The target was the Fas-associated with death domain protein from Haliotis.

Target sequence: MVIWLSGRKVEMADVNQKQLRYRTMILYLSNMLRPEEVQAMKFLCKDLIKAAQRDKIKDFLELITILEERKEISSENIKFLLYLLTNATKGRRDVFDAVHEYQPQDETVDATPEYPAQRDYTNPELRQPIELLKRKLGRDWRFFVRYLGVDDVEIDNLADAYPRDVKEQIHRAIKIYLNEKRERSSKQDLIDACKNVKRMDLARKLEADDFN

Starting minibinder sequence: SRRRFFRELRDVSKKAPYLSLPELERLLQAIYEEFAASDDPDDSMADYLRYQIAEVRAAREAEERERQ

All structures and binding changes described here were computed, not observed in experiments.

## Mutant 1

Carrying Q52->M and E66->A, the binder was predicted to attach far more firmly than the starting design. In binder helix 3, Q52 had rested against target R23. Methionine kept that contact and also reached target L27, plausibly a better match for this nonpolar surface. Position 66 only grazed target M1 before and after. Neither mutation was tested alone, and both were carried forward in the current lead.

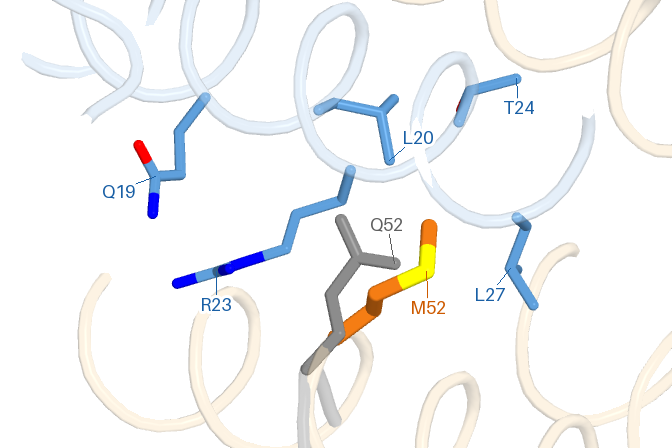
Q52->M beside target R23 and L27, with the old side chain gray, the new one orange and target residues blue. Only one of the repeated predictions is pictured each time, with dashes for its possible hydrogen bonds; some don't hold up in repeat predictions, and the text doesn't count them.

## Mutant 2

Versus the current lead, the mutant with L9->M, Y48->W, Y51->H and E55->V was predicted to be a much weaker binder. No reliable bound arrangement emerged. Binder Y48 had hydrogen-bonded to target R23 and nestled against I26, L27 and L61, while binder E55 had formed a salt bridge with R23. Valine cannot supply that charge, and tryptophan lacks tyrosine's hydroxyl, so R23 may have lost its polar partners. The mutant was discarded.

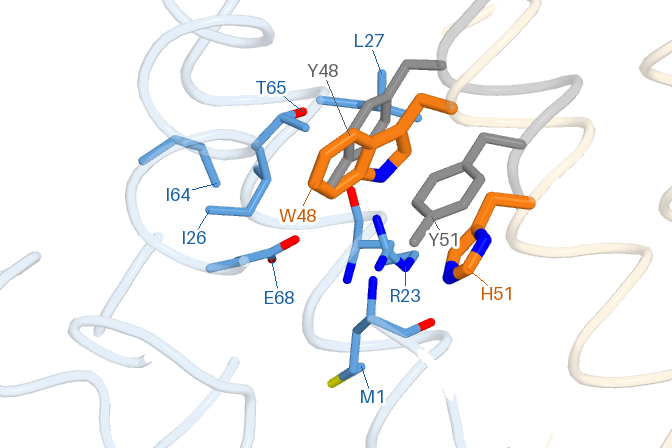
Y48->W and Y51->H near target R23, I26, L27, T65 and E68.

## Mutant 3

F5->I, R10->W, A16->P and Y48->F left the binder's predicted hold much looser. Phenylalanine kept the nonpolar contacts of binder Y48 but could not hydrogen-bond to target R23. In helix 1, W10 gave up a salt bridge with target E101 and spread over a patch including Y28 and Y102, while binder I5 and P16 made no lasting contact. The binder also shifted, perhaps partly because proline disturbs helices. The current lead stayed.

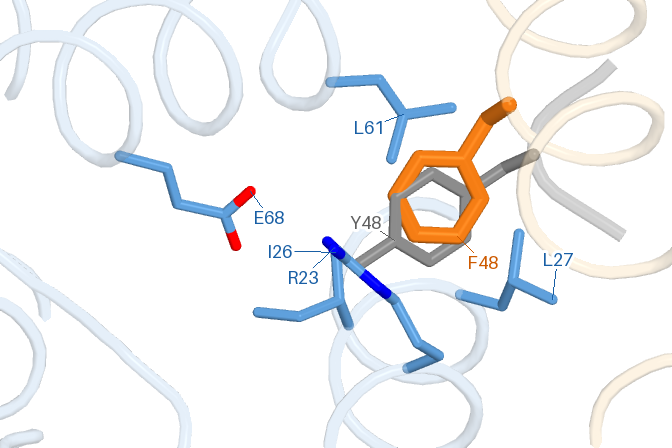
Y48->F among target R23, I26, L27, L61 and E68.

## Mutant 4

With R10->I, D39->G and M45->V, predicted affinity fell far below that of the current lead. Binder I10 traded the salt bridge with target E101 for contact with Y28 and Y102. In helix 3, V45 touched target L61 but lost L27 and N31, suggesting that valine was too short, and its branching also suits helices poorly. Binder loop position 39 stayed clear of the target. None of these was kept.

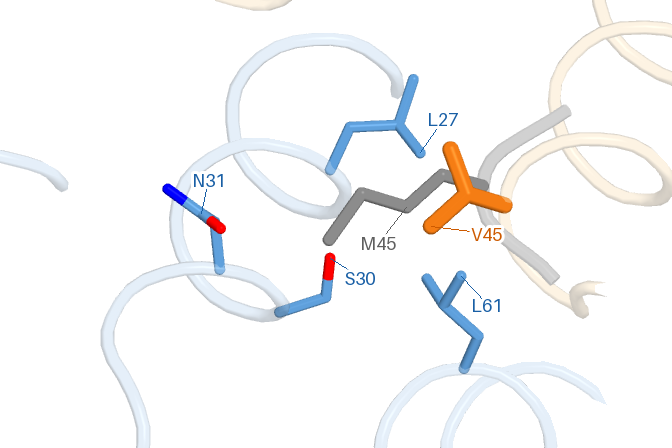
M45->V near target L27, S30, N31 and L61.

## Mutant 5

For the mutant with S13->E, M45->S and L49->S, predicted binding strength shrank sharply. The complex could not be modelled with confidence. Binder S13 had only brushed target L20, R21 and T24, whereas M45 had covered target L27 and N31, a job probably beyond a small polar serine. Binder L49 had no steady target contact but may have supported the fold. The cause could not be singled out, and the current lead remained.

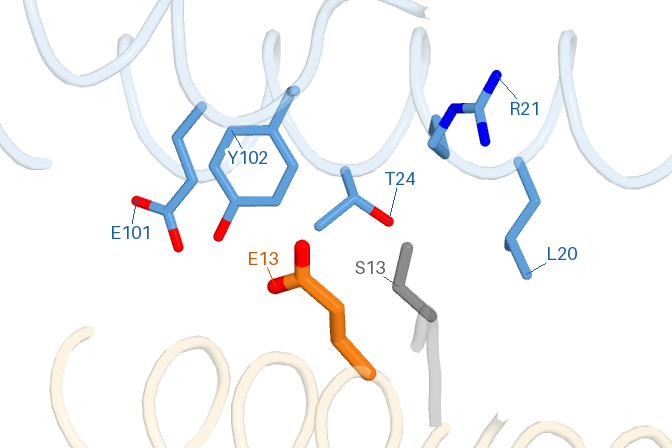
S13->E near target L20, R21 and T24, with the mutant overlaid on the earlier design's pose.

## Mutant 6

If F6->L, S13->L, L24->Q and E55->D were made, binding was expected to improve. In helix 1, L6 kept phenylalanine's contacts with target L27, Y28 and N31 and added a backbone hydrogen bond to Y28. Binder L13 settled against target L20, R21, T24 and Y102, with a backbone hydrogen bond to Q17.

In helix 2, Q24 exchanged contact with target L20 for a hydrogen bond to N16. Binder D55 kept its bonds to target Q19 and R23 and now also lay against R23. A closer fit at several sites may explain the gain, and this mutant became the current lead.

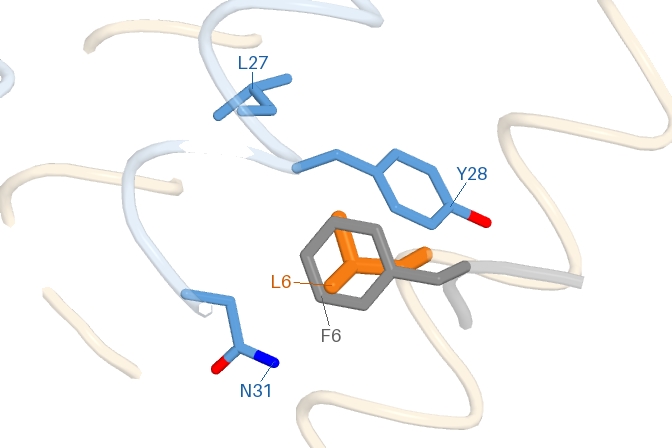
F6->L against target L27, Y28 and N31.

## Mutant 7

Carrying F5->Y, D55->E and E63->D, the binder was predicted to attach far less firmly. Binder E55 still bonded to target Q19 and R23 but no longer nestled against R23. Binder Y5 lost a faint contact with target L27, and position 63 stayed on target M1. Elsewhere, binder M45 left target L27 and L61, and binder Y48 lost a hydrogen bond to target E68. These conservative mutations may have unsettled helix 3, and they were dropped.

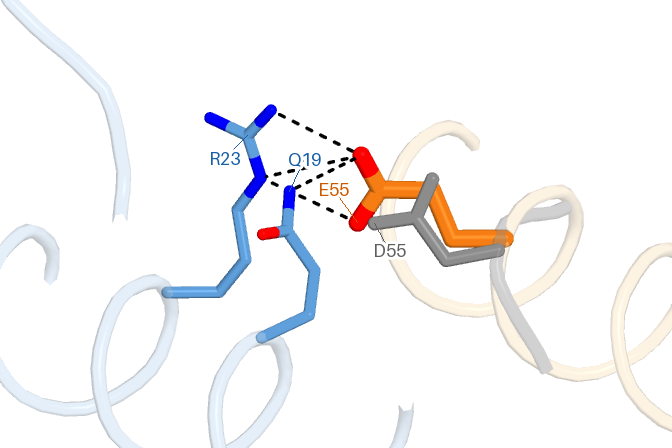
D55->E beside target Q19 and R23, with the old binder overlaid on the new pose.

## Mutant 8

Versus the current lead, the mutant with D55->E, A59->V, A62->R and A66->K was predicted to be the weaker binder. Again, E55 kept its salt bridge with target R23 without lying against it. Further along helix 3, V59 only skimmed target M12, and R62 made no stable contact. Binder A66 had rested on target M1, but lysine brought a positive charge near target R8, probably causing repulsion. The current lead was retained.

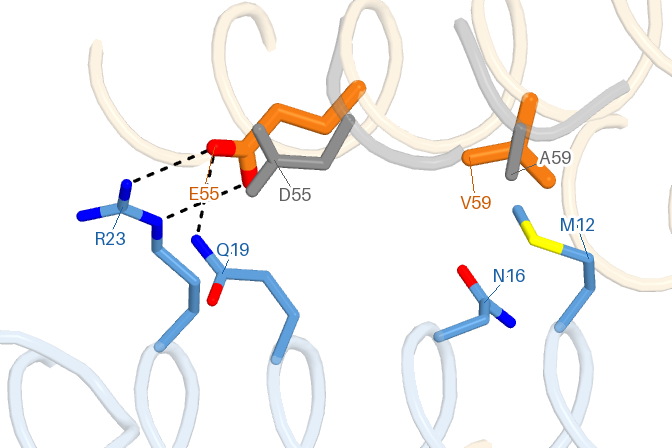
D55->E and A59->V near target M12, N16, Q19 and R23.

## Mutant 9

Y48->L, M52->R and D55->E left the modelled hold far looser. No trustworthy complex was obtained. All three binder positions had touched target R23. Leucine could not reproduce the hydrogen bonds from Y48 to target R23 and E68, and arginine would put a positive charge beside R23 where M52 had offered a nonpolar surface. Either could have contributed, and the mutant was set aside.

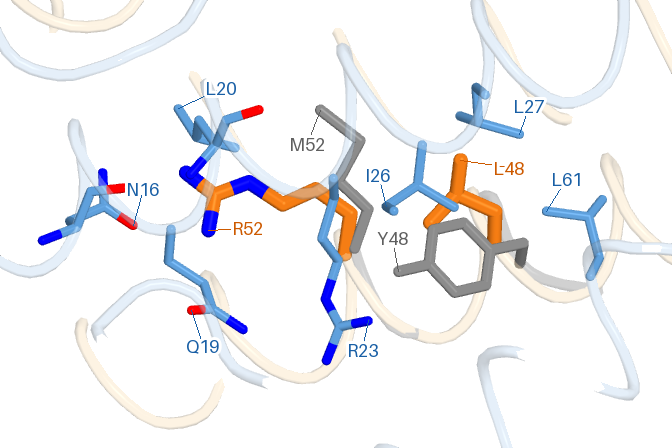
Y48->L and M52->R near target L20, R23, I26 and L27, with the mutant overlaid on the earlier design's pose.

## Mutant 10

With L9->Q and M52->D, predicted affinity was greatly diminished. The binder's placement became uncertain. Binder L9 had lightly touched target T24 and L27, and binder M52 had leaned on target L20 and R23. Although aspartate might seem a natural partner for R23, this site probably needed a nonpolar chain to cover L20 and the arginine's hydrocarbon stem. Neither mutation was carried forward.

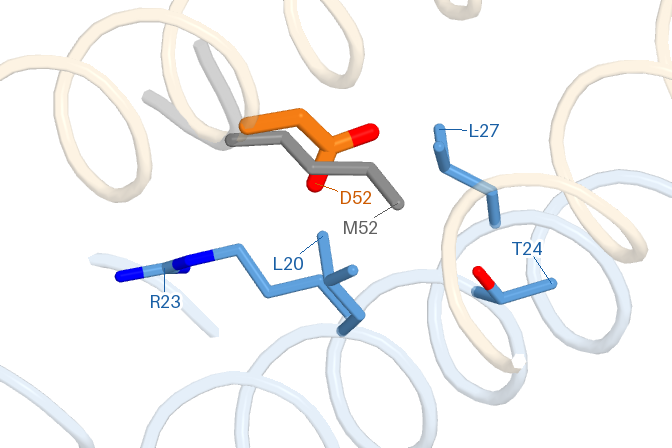
M52->D near target L20, R23, T24 and L27, with the mutant overlaid on the earlier design's pose.

## Mutant 11

For the mutant with E8->R, L13->E and M45->F, predicted binding strength grew. Binder F45 met target L27 and L61 as methionine had, perhaps covering them better with its rigid ring. Binder E13 stayed against target L20 and R21 but lost T24, Y102 and the backbone bond to Q17. Position 8 remained outside the interface.

The contacts did not clearly explain the gain, but glutamate at 13, also present in mutant 5, was evidently tolerated here. This mutant became the current lead.

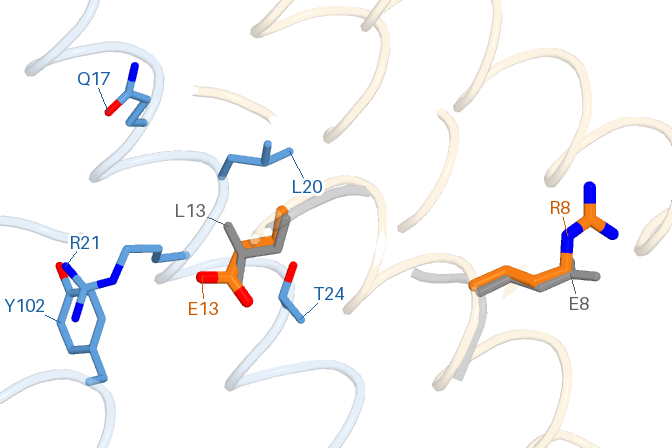
E8->R and L13->E, shown with target Q17, L20, R21, T24 and Y102.

## Mutant 12

If L6->I, L9->I, Y48->W and M52->W were made, binding was expected to be severely compromised. Binder W48 reached target I64 but lost the hydrogen bonds to R23 and E68, and binder W52 lost target T24. Binder I6 lacked the backbone bond to target Y28, while I9 rested on target L27. Binder D55 also lost its hydrogen bond to target Q19, suggesting that the bulky rings displaced their neighbors. The current lead stayed.

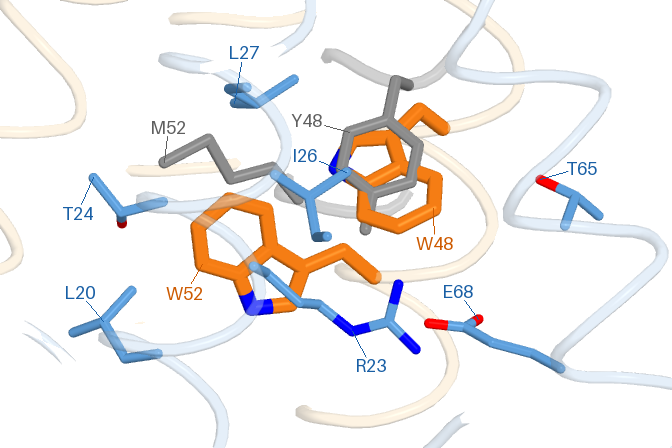
Y48->W and M52->W near target L20, R23, T24, L27 and E68.

## Mutant 13

Carrying P41->A and Y51->I, the binder was predicted to attach about as firmly as the current lead. Binder loop position 41 had no steady target contact in either form. In helix 3, Y51 had leaned on target T65, whereas isoleucine leaned on R23. One modest contact apparently substituted for another, and the mutations were not adopted.

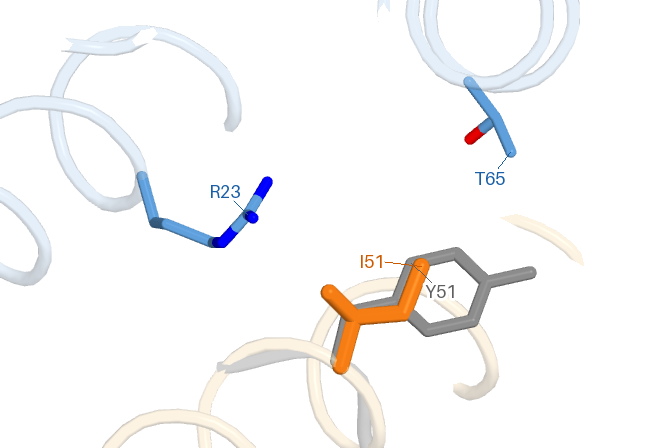
Y51->I near target R23 and T65, with the old binder overlaid on the new pose.

## Mutant 14

Versus the current lead, the mutant with R7->V, L9->F, R10->N and Y48->H was predicted to bind far more weakly. Modelling gave no dependable complex. Binder R7 and R10 had touched target Y28, and L9 had grazed target T24 and L27. Histidine, shorter and more polar than binder Y48, probably could not both cover target I26, L27 and L61 and bridge R23 and E68. The mutant was not kept.

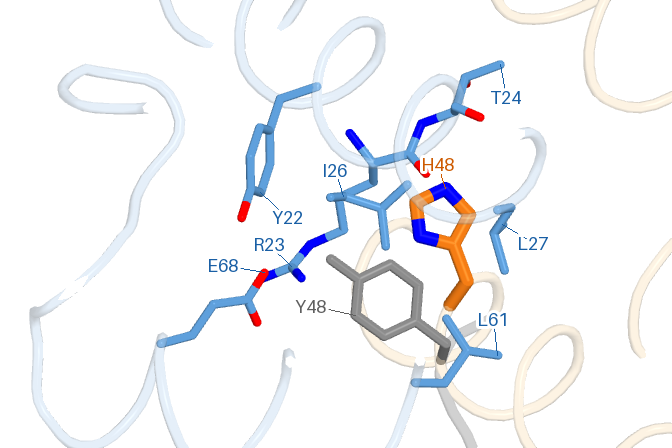
Y48->H near target R23, I26, L27, L61 and E68, with the mutant overlaid on the earlier design's pose.

## Mutant 15

L9->F, L49->F, A59->T and E63->N left the predicted hold much looser. Binder F9 pressed on target L27, but F49 lost a faint contact with that residue. Binder T59 only brushed target M12 and N16, where alanine had sat against N16, and N63 grazed target M12 instead of M1. These small changes did not explain so large a loss, though the new rings may have crowded the binder's core. The current lead was unchanged.

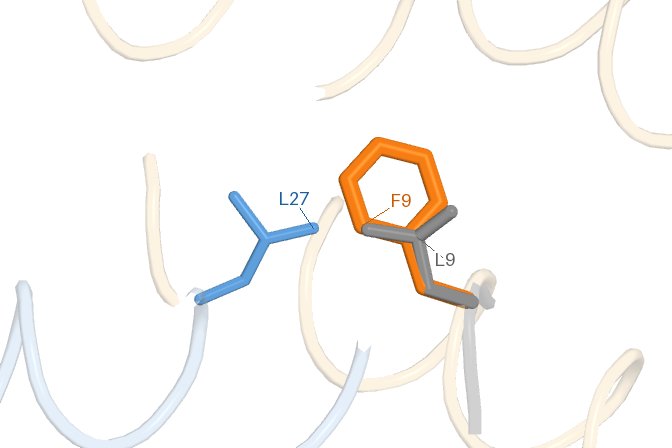
L9->F beside target L27.

## What the predictions favor

The best design was mutant 11, predicted to bind far more strongly than the start. It carried F6->L, E8->R, S13->E, L24->Q, M45->F, Q52->M, E55->D and E66->A.

Final sequence: SRRRFLRRLRDVEKKAPYLSLPEQERLLQAIYEEFAASDDPDDSFADYLRYMIADVRAAREAEERARQ

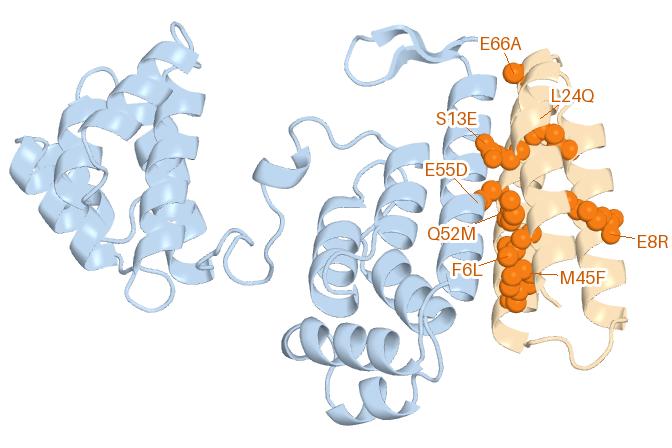
The final complex, with the target pale blue, the binder pale orange and side chains that differ from the start as orange spheres.

The predictions favored a binder that surrounded target R23 and covered the nearby nonpolar surface of L20, I26, L27 and L61. Binder helix 3 did much of this, with a large nonpolar side chain at 45, tyrosine at 48 bonding to target R23 and E68, methionine at 52, and aspartate at 55 engaging target Q19 and R23. Binder L6 and R10 covered target Y28, binder K14 paired with target E101, and binder Q24 bonded to target N16. Binder positions 13, 41 and 51 appeared more permissive.

Because mutations came in groups, these preferences remained inferences. The predictions argued against replacing binder Y48, L9 or R10, shrinking position 45, putting a charge or a bulky ring at 52, lengthening D55, or placing a positive charge near target R8.